# Nanobody substitutions against proteasome assembly chaperone 3

The site on proteasome assembly chaperone 3 from Percomorphaceae poses a problem of mixed chemistry. Its strands present leucines and a phenylalanine alongside small hydroxyl groups and a lysine, while nearby loops add aromatic, polar and charged side chains. A binder must cover nonpolar surface without burying polar groups that have no partner.

Target sequence, possibly one domain of the protein: MREVEDATCKMSSLDTVIKSRQKENEINGILTQVVCTEFSNYIFVVLTQYGKIGSLISITPDSRSTDISTPTFSTKVLLGKDEPLTHVCAKNLATFVSQEASNRPVLLGLALKDSSIDAIKQMKELIRSCQVW

Starting nanobody: QVQLVESGGGLVQAGGSLRLSCAASGYISGYDFAGWFRQAPGKEREGVAAMDLKVGIPLYADSVKGRFTISRDKGKNTVYLQMDSLKPEDTATYYCAAFNLPSDGRDEDHWGQGTQVTVSS

Folding the sequences together gives this model.
Amino acid sequence: MREVEDATCKMSSLDTVIKSRQKENEINGILTQVVCTEFSNYIFVVLTQYGKIGSLISITPDSRSTDISTPTFSTKVLLGKDEPLTHVCAKNLATFVSQEASNRPVLLGLALKDSSIDAIKQMKELIRSCQVW
Amino acid sequence: QVQLVESGGGLVQAGGSLRLSCAASGYISGYDFAGWFRQAPGKEREGVAAMDLKVGIPLYADSVKGRFTISRDKGKNTVYLQMDSLKPEDTATYYCAAFNLPSDGRDEDHWGQGTQVTVSS
Repeated sequence: MREVEDATCKMSSLDTVIKSRQKENEINGILTQVVCTEFSNYIFVVLTQYGKIGSLISITPDSRSTDISTPTFSTKVLLGKDEPLTHVCAKNLATFVSQEASNRPVLLGLALKDSSIDAIKQMKELIRSCQVW
Repeated sequence: QVQLVESGGGLVQAGGSLRLSCAASGYISGYDFAGWFRQAPGKEREGVAAMDLKVGIPLYADSVKGRFTISRDKGKNTVYLQMDSLKPEDTATYYCAAFNLPSDGRDEDHWGQGTQVTVSS
């Protein structure tokens, strides 16, 4: 919380107030840090086990499928290495964020050491604890 | 419609600096992001820097963080990439792009024609 308060104070000289939260936890013995920041057009999520942003991935709902009970999402790697596992992890971690944020896109900075299903589940809970939407 | 024109590329020795410019005609502020991408021969195009155009927050690929700086001049409708401490592996064609994080997935990327950066050892 101190880092959120420091960021808010530093940004108080701007015309725009940006909501941001961050938390950390050990997940399966690995320090895992999450920062969530709300922008008007998207939600920015950083989830890192390396202290770096890592790859930057966009997760966007498919506009044609927003009316169905099983919406689909597209992922695109904007910065960093584009690997199939990155897309799978990004979808699993961030689609709920877009859905809850009125289908705004999510921009995900992702740097994982542990991509196991159990770790992903715990990471989703950590992201939820940083809700700014 | 936005049109993008890159300039500032050239030949430079390792350790040197270049400043790339991306001049926009049209309304670039209607996009979420502007960014710089590069492609070396035989490699896939990769994003190296991006900037949120509303708040001005810069983002960098790990390979260039600390060496490259993206910035913009709203008055000149121009986005810049300051490249310092250049390495031979930075040799590539550099492209400027403006894009949204698409809610509809189709309408997005406007690219310049590219400018060559060559870093000699």

Every structure and binding outcome here comes from computation, with nothing measured in an experiment. Residues are numbered sequentially along each chain, without an antibody numbering scheme. Each variant is made from the running best and compared with it.

## 1. F99H

F99H, in CDR3, is predicted to improve binding and becomes the running best. Histidine keeps the phenylalanine's contact with target L78. Further along the loop, binder G105 gains a backbone hydrogen bond with target P61, and binder D107 a salt bridge with target K76, while binder L101 loses contact with target L107. The smaller, more polar ring may let the loop settle differently.

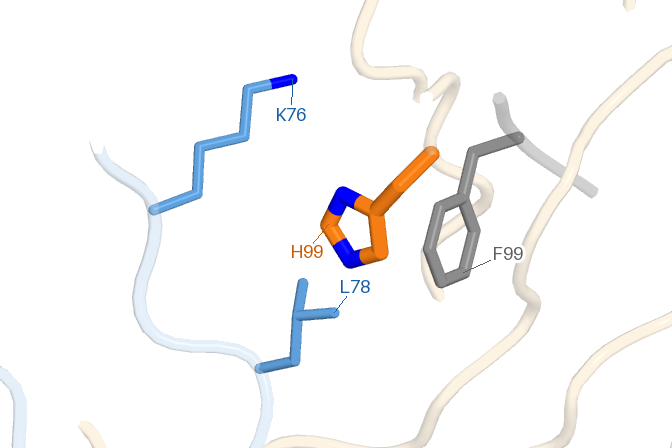
F99H beside target K76 and L78, with the old side chain gray, the new one orange and target residues blue. Only one of the repeated predictions is pictured each time, with dashes for its possible hydrogen bonds; the text follows the consensus of the predictions, so the two can differ.

## 2. F33Y

With F33Y in CDR1, the design is far less likely to bind, by the model, so phenylalanine stays. It rests against target L78 and L107, whereas tyrosine only grazes target M11 and L107. Hydrogen bonds from binder D52 to target Y42 and from binder G105 to target P61 disappear. The added hydroxyl probably fits poorly among the leucines.

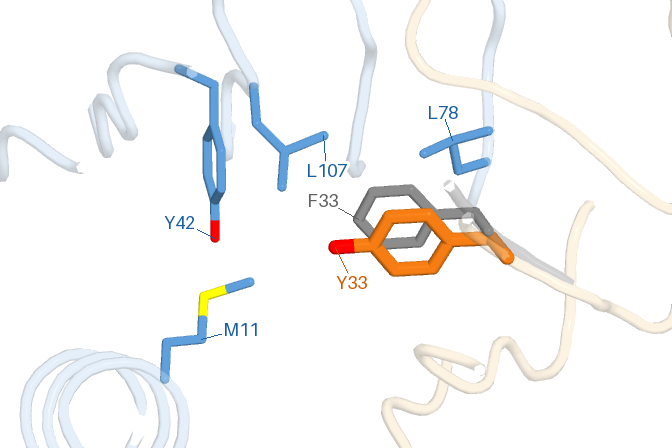
F33Y with target M11, Y42, L78 and L107.

## 3. D109L

The CDR3 substitution D109L ranks lower and is set aside. Leucine still lies against target K76 but cannot form the aspartate's salt bridge, and binder G105 loses its bond to target P61. Nonpolar contact with the lysine seems a poor exchange for pairing with its charge.

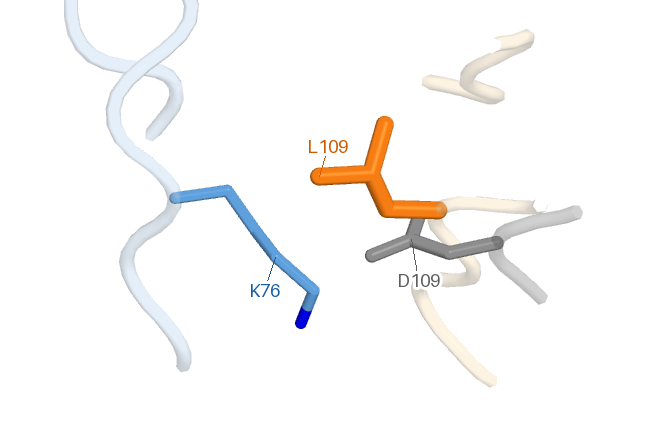
D109L next to target K76.

## 4. G105L

G105L, also in CDR3, gives a poorer predicted binder and is not kept. Glycine's backbone bond with target P61 gives way to glancing contacts with target D62, S63 and R64. Framework R45 also loses a backbone bond with target D82. Glycine may permit a loop shape that leucine disfavors, and these polar neighbors offer a hydrophobic side chain little.

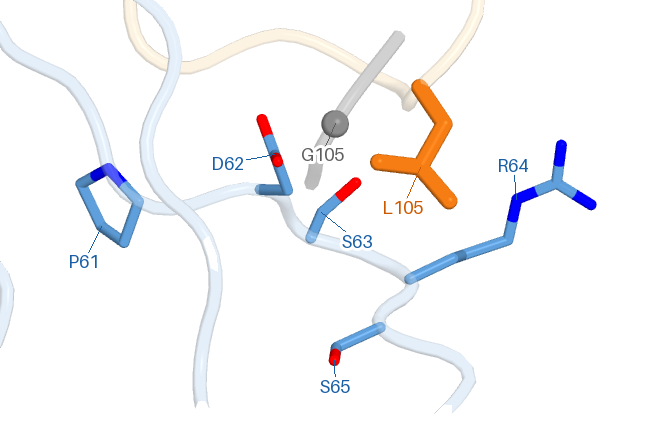
G105L alongside the target stretch from P61 to S65.

## 5. D109Y

D109Y is predicted to impair binding, leaving aspartate in place. Tyrosine touches target K76 and L78 and hydrogen-bonds to the backbone of target V77, while binder D62 gains contact with target K52. Yet position 109 loses its salt bridge, and the bond from binder G105 to target P61 goes too. As with leucine, charge appears to matter more than added surface.

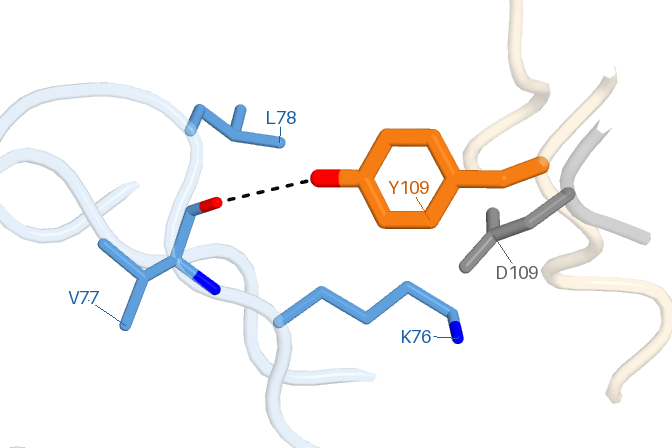
D109Y with target K76, V77 and L78.

## 6. D104E

Lengthening a CDR3 acid with D104E leaves the ranking about the same, and the running best stands. Aspartate lies against target R64, while glutamate finds no lasting partner. The bond between binder G105 and target P61 vanishes here too, so its loss alone probably does not explain the earlier declines.

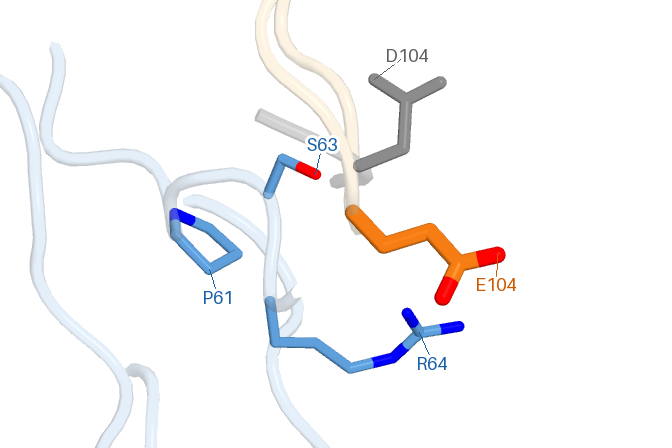
D104E near target P61, S63 and R64.

## 7. S103Y

S103Y in CDR3 makes binding less likely, by the model, and is dropped. Serine only brushes target P61, R64 and N103. Tyrosine settles against target N41 and P105, and binder G105 again loses its bond. The ring may displace the loop to reach its new partners, though the contacts leave the cause uncertain.

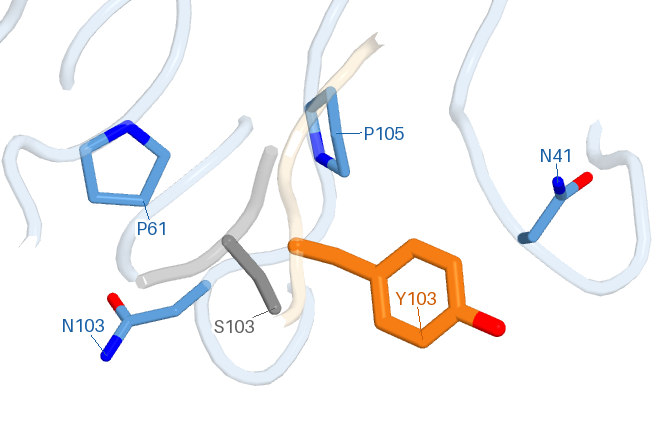
S103Y among target N41, P61, N103 and P105.

## 8. A50Q and P102L

Together, A50Q in CDR2 and P102L in CDR3 rank far lower, and neither is kept. Alanine contacts target L79 and proline contacts target T60, but the variant cannot be placed reliably on the target. Glutamine might crowd a nonpolar spot, or losing proline might loosen CDR3. The pair does not separate these possibilities.

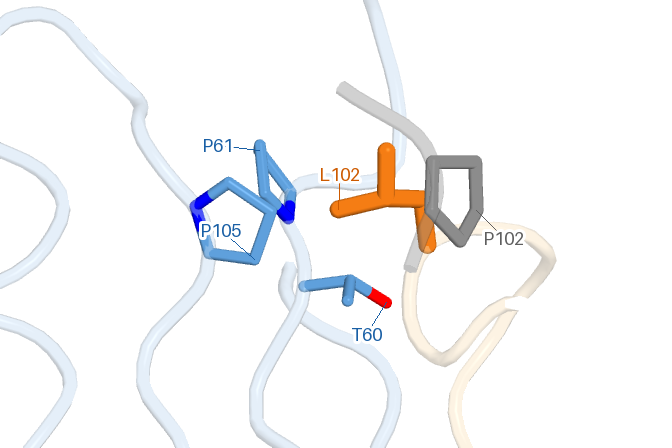
P102L with target T60, P61 and P105, the variant laid onto the earlier design's pose.

## 9. F33V and K54E

Combining F33V in CDR1 with K54E in CDR2 yields a better predicted binder, the new running best. Valine keeps the contacts with target L78 and L107. Where lysine merely skims target N41, glutamate lies against target F39 and S40 and hydrogen-bonds to both the side chain and backbone of S40. Binder D52 and V55 gain contact with target F39, and binder D32 with target Y42.

In the framework, E44 is no longer near the like charge of target E83, while R45 and E46 lose contacts with target D82 and G80, respectively. The smaller valine may let the glutamate reach its partners, but neither substitution can be credited alone.

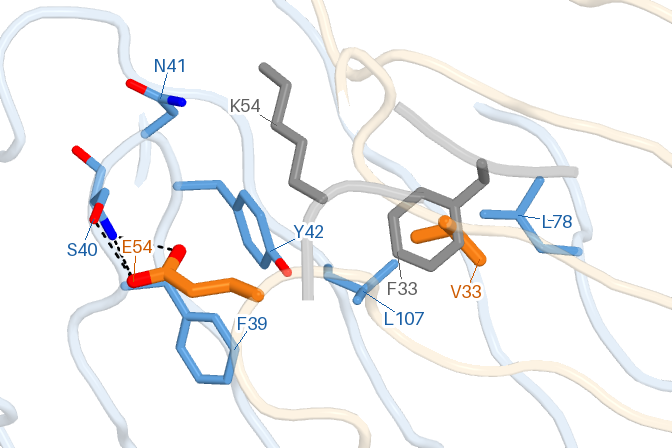
F33V and K54E with target F39, S40, N41, Y42, L78 and L107.

## 10. D109G

Predicted binding is greatly impaired by D109G, which is discarded. Glycine gives up both the salt bridge and the side-chain contact with target K76. New contacts of binder I57 with target A7 and M11, and of binder K65 with target E3, do not compensate. Every replacement tried at 109 removes the acid and ranks lower, suggesting that this charge pair anchors CDR3.

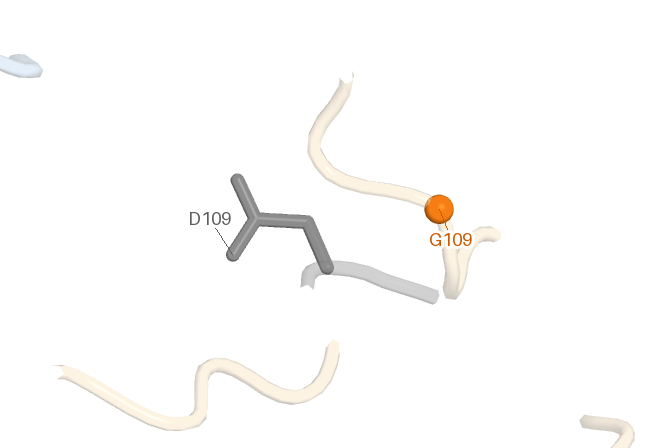
D109G with the old binder laid onto the new pose and no target residue close enough to draw.

## 11. I57R

I57R, in CDR2, ranks lower, so isoleucine remains. It sits at the fringe of target F39 and F44, while arginine holds no consistent contact. Losing such faint contacts does little to explain the decline.

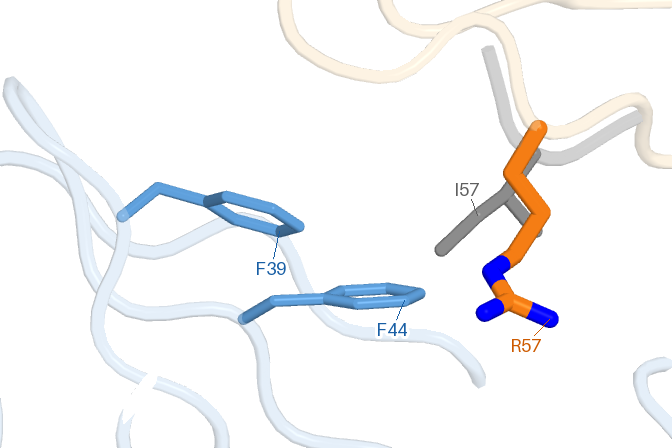
I57R near target F39 and F44.

## 12. L101F and P102M

The CDR3 pair L101F and P102M makes a much poorer predicted binder and is not carried forward. Leucine fits among target Y42, S58, P105 and L107, and phenylalanine trades L107 for T60. Methionine does not hold proline's contact with target T60, and binder G105 loses its bond to target P61. Either the larger ring or the loss of proline's rigidity could be responsible.

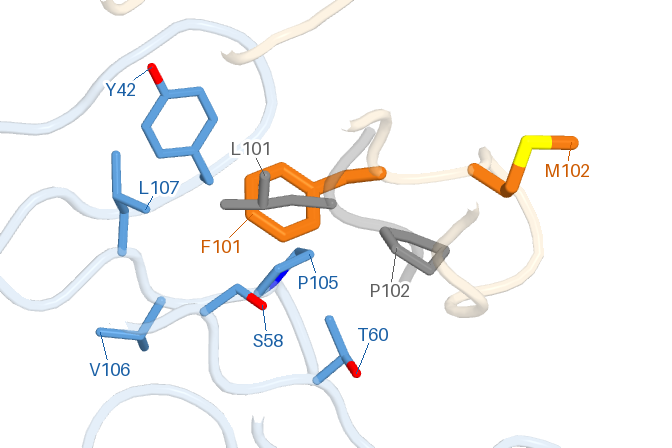
L101F and P102M with target Y42, S58, T60, P105 and L107.

## 13. L101D

L101D leaves the design far less likely to bind, by the model, and leucine is retained. The variant has no dependable binding geometry to compare with leucine's seat among target Y42, S58, P105 and L107. Burying a carboxylate in this largely nonpolar hollow would probably cost hydration without providing a countercharge.

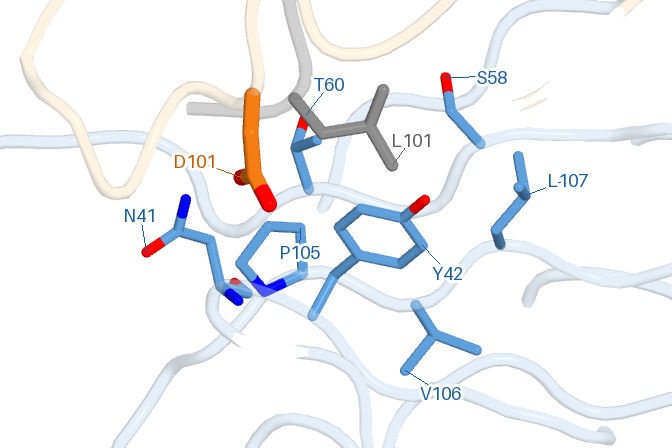
L101D with target Y42, S58, P105 and L107, the variant laid onto the earlier design's pose.

## 14. D52L

D52L in CDR2 ranks higher and becomes the running best. Aspartate touches only target F39 here, having lost its starting hydrogen bond to target Y42. Leucine keeps F39 and reaches target F44 and L107, while the backbone of binder S103 gains a hydrogen bond to target N103. A hydrocarbon side chain plausibly suits this hydrophobic cluster better than an unpaired charge.

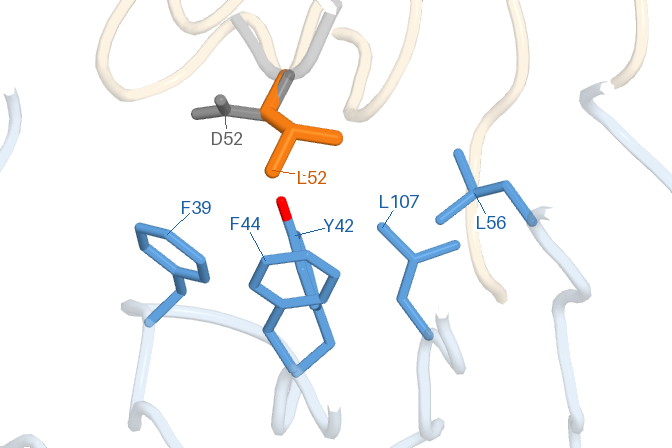
D52L among target F39, Y42, F44, L56 and L107.

## 15. D107Q

The CDR3 substitution D107Q has little effect on predicted binding and is not adopted. The salt bridge with target K76 is replaced by hydrogen bonds to target T60 and K76, plus side-chain contact with the lysine. A neutral polar group seems sufficient here, perhaps because binder D109 still supplies a negative charge.

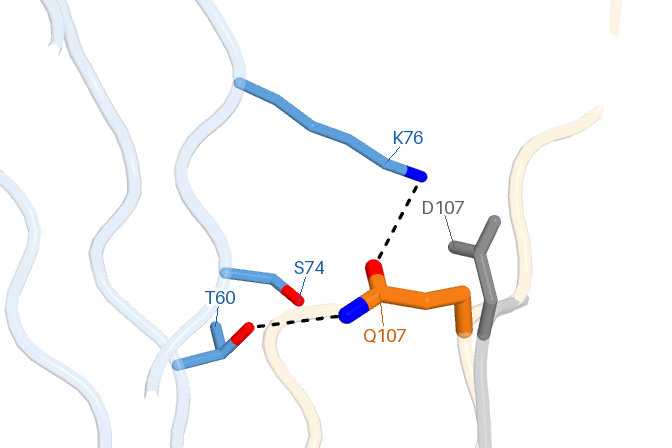
D107Q with target T60, S74 and K76.

## 16. I57D

I57D ranks about level with the running best, which is unchanged. Isoleucine now touches target M11, and aspartate has no regular partner. Binder L52 loses target L107 and binder K65 loses its salt bridge with target E3, while binder D107 lies closer against target K76. Position 57 evidently need not be hydrophobic, so arginine's problem may be its length or positive charge.

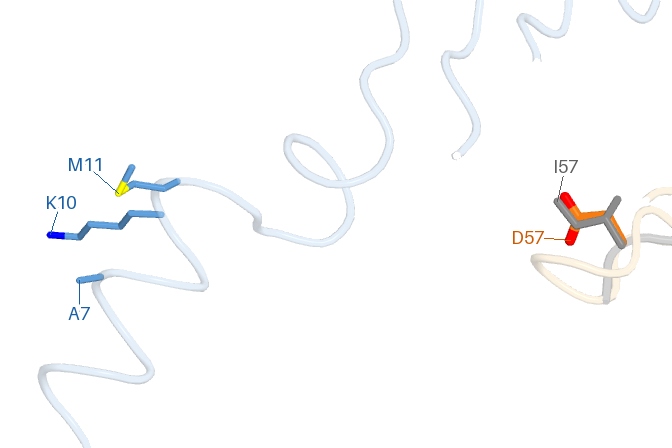
I57D beside target A7, K10 and M11.

## 17. A50P

With A50P in CDR2, the design is about as likely to bind as before, by the model, and alanine stays. Proline firms up alanine's light contacts with target L56 and L79, but binder S103 loses its bond to target N103. The position appears to tolerate a compact nonpolar residue without rewarding the extra contact.

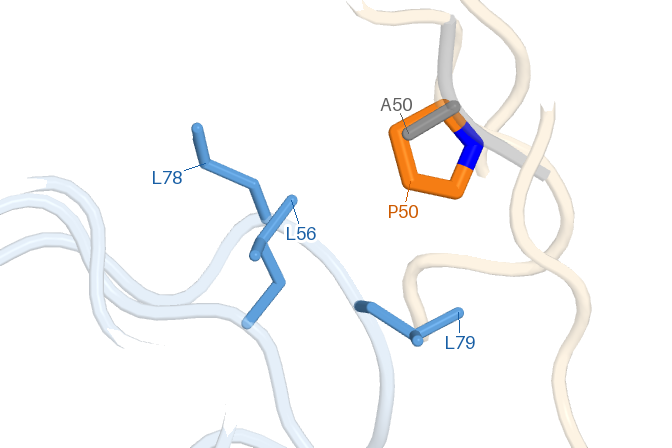
A50P with target L56, L78 and L79.

## 18. L101I

L101I is predicted to impair binding and is not kept. Leucine touches target Y42, S58, T60, P105 and L107, whereas isoleucine misses Y42 and T60. Binder P102 also leaves target T60, and binder S103 loses its bond to target N103. Since the side chains are isomers, shape is the likely cause: branching nearer the backbone seems to fill the hollow less well.

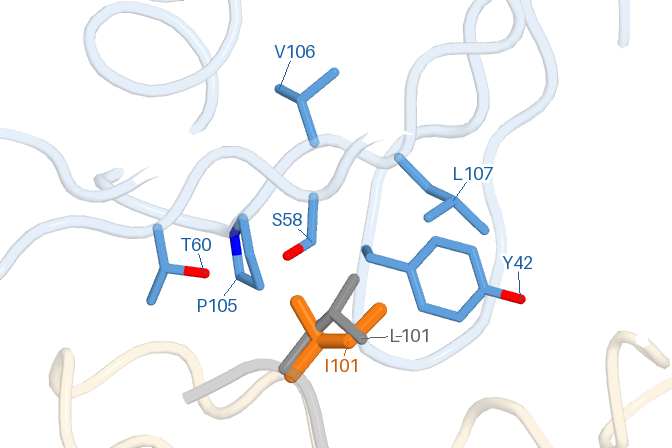
L101I among target Y42, S58, T60, P105 and L107.

## The final design

The overall best is variant 14, carrying F33V, D52L, K54E and F99H. It is a far better predicted binder than the starting nanobody, and its interface is modelled with confidence.

Final sequence: QVQLVESGGGLVQAGGSLRLSCAASGYISGYDVAGWFRQAPGKEREGVAAMLLEVGIPLYADSVKGRFTISRDKGKNTVYLQMDSLKPEDTATYYCAAHNLPSDGRDEDHWGQGTQVTVSS

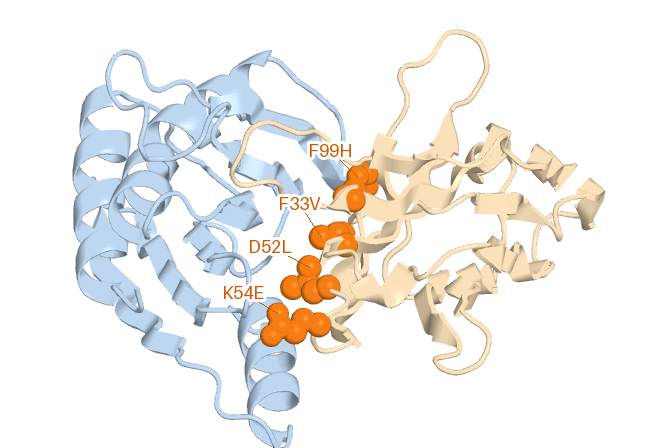
The whole final complex, with the target pale blue, the binder pale orange and side chains that differ from the start as orange spheres.

## What the predictions favor

The predictions favor closely fitted nonpolar side chains over the target's hydrophobic surface. Binder L101 fills the hollow between target Y42, S58, T60, P105 and L107, and binder L52 covers target F39, F44 and L107. Binder H99 and V33 meet target L78, with histidine preferred to phenylalanine at 99.

Among the polar contacts, an acid at binder 109 paired with target K76 has the clearest support, while binder 107 accepts aspartate or glutamine. Binder E54 hydrogen-bonds to target S40, although its benefit is seen only together with V33. CDR3 is best left with serine at 103 and glycine at 105, and probably proline at 102, which is replaced only in paired substitutions.

The changes to avoid are aspartate or isoleucine at binder 101, loss of the acid at 109, tyrosine at 33 or 103, leucine at 105 and arginine at 57. Binder positions 50, 57 and 104 tolerate proline, aspartate and glutamate, respectively, without a predicted gain. Added contact is a weak guide on this target unless the side chain's shape and charge also suit its neighbors.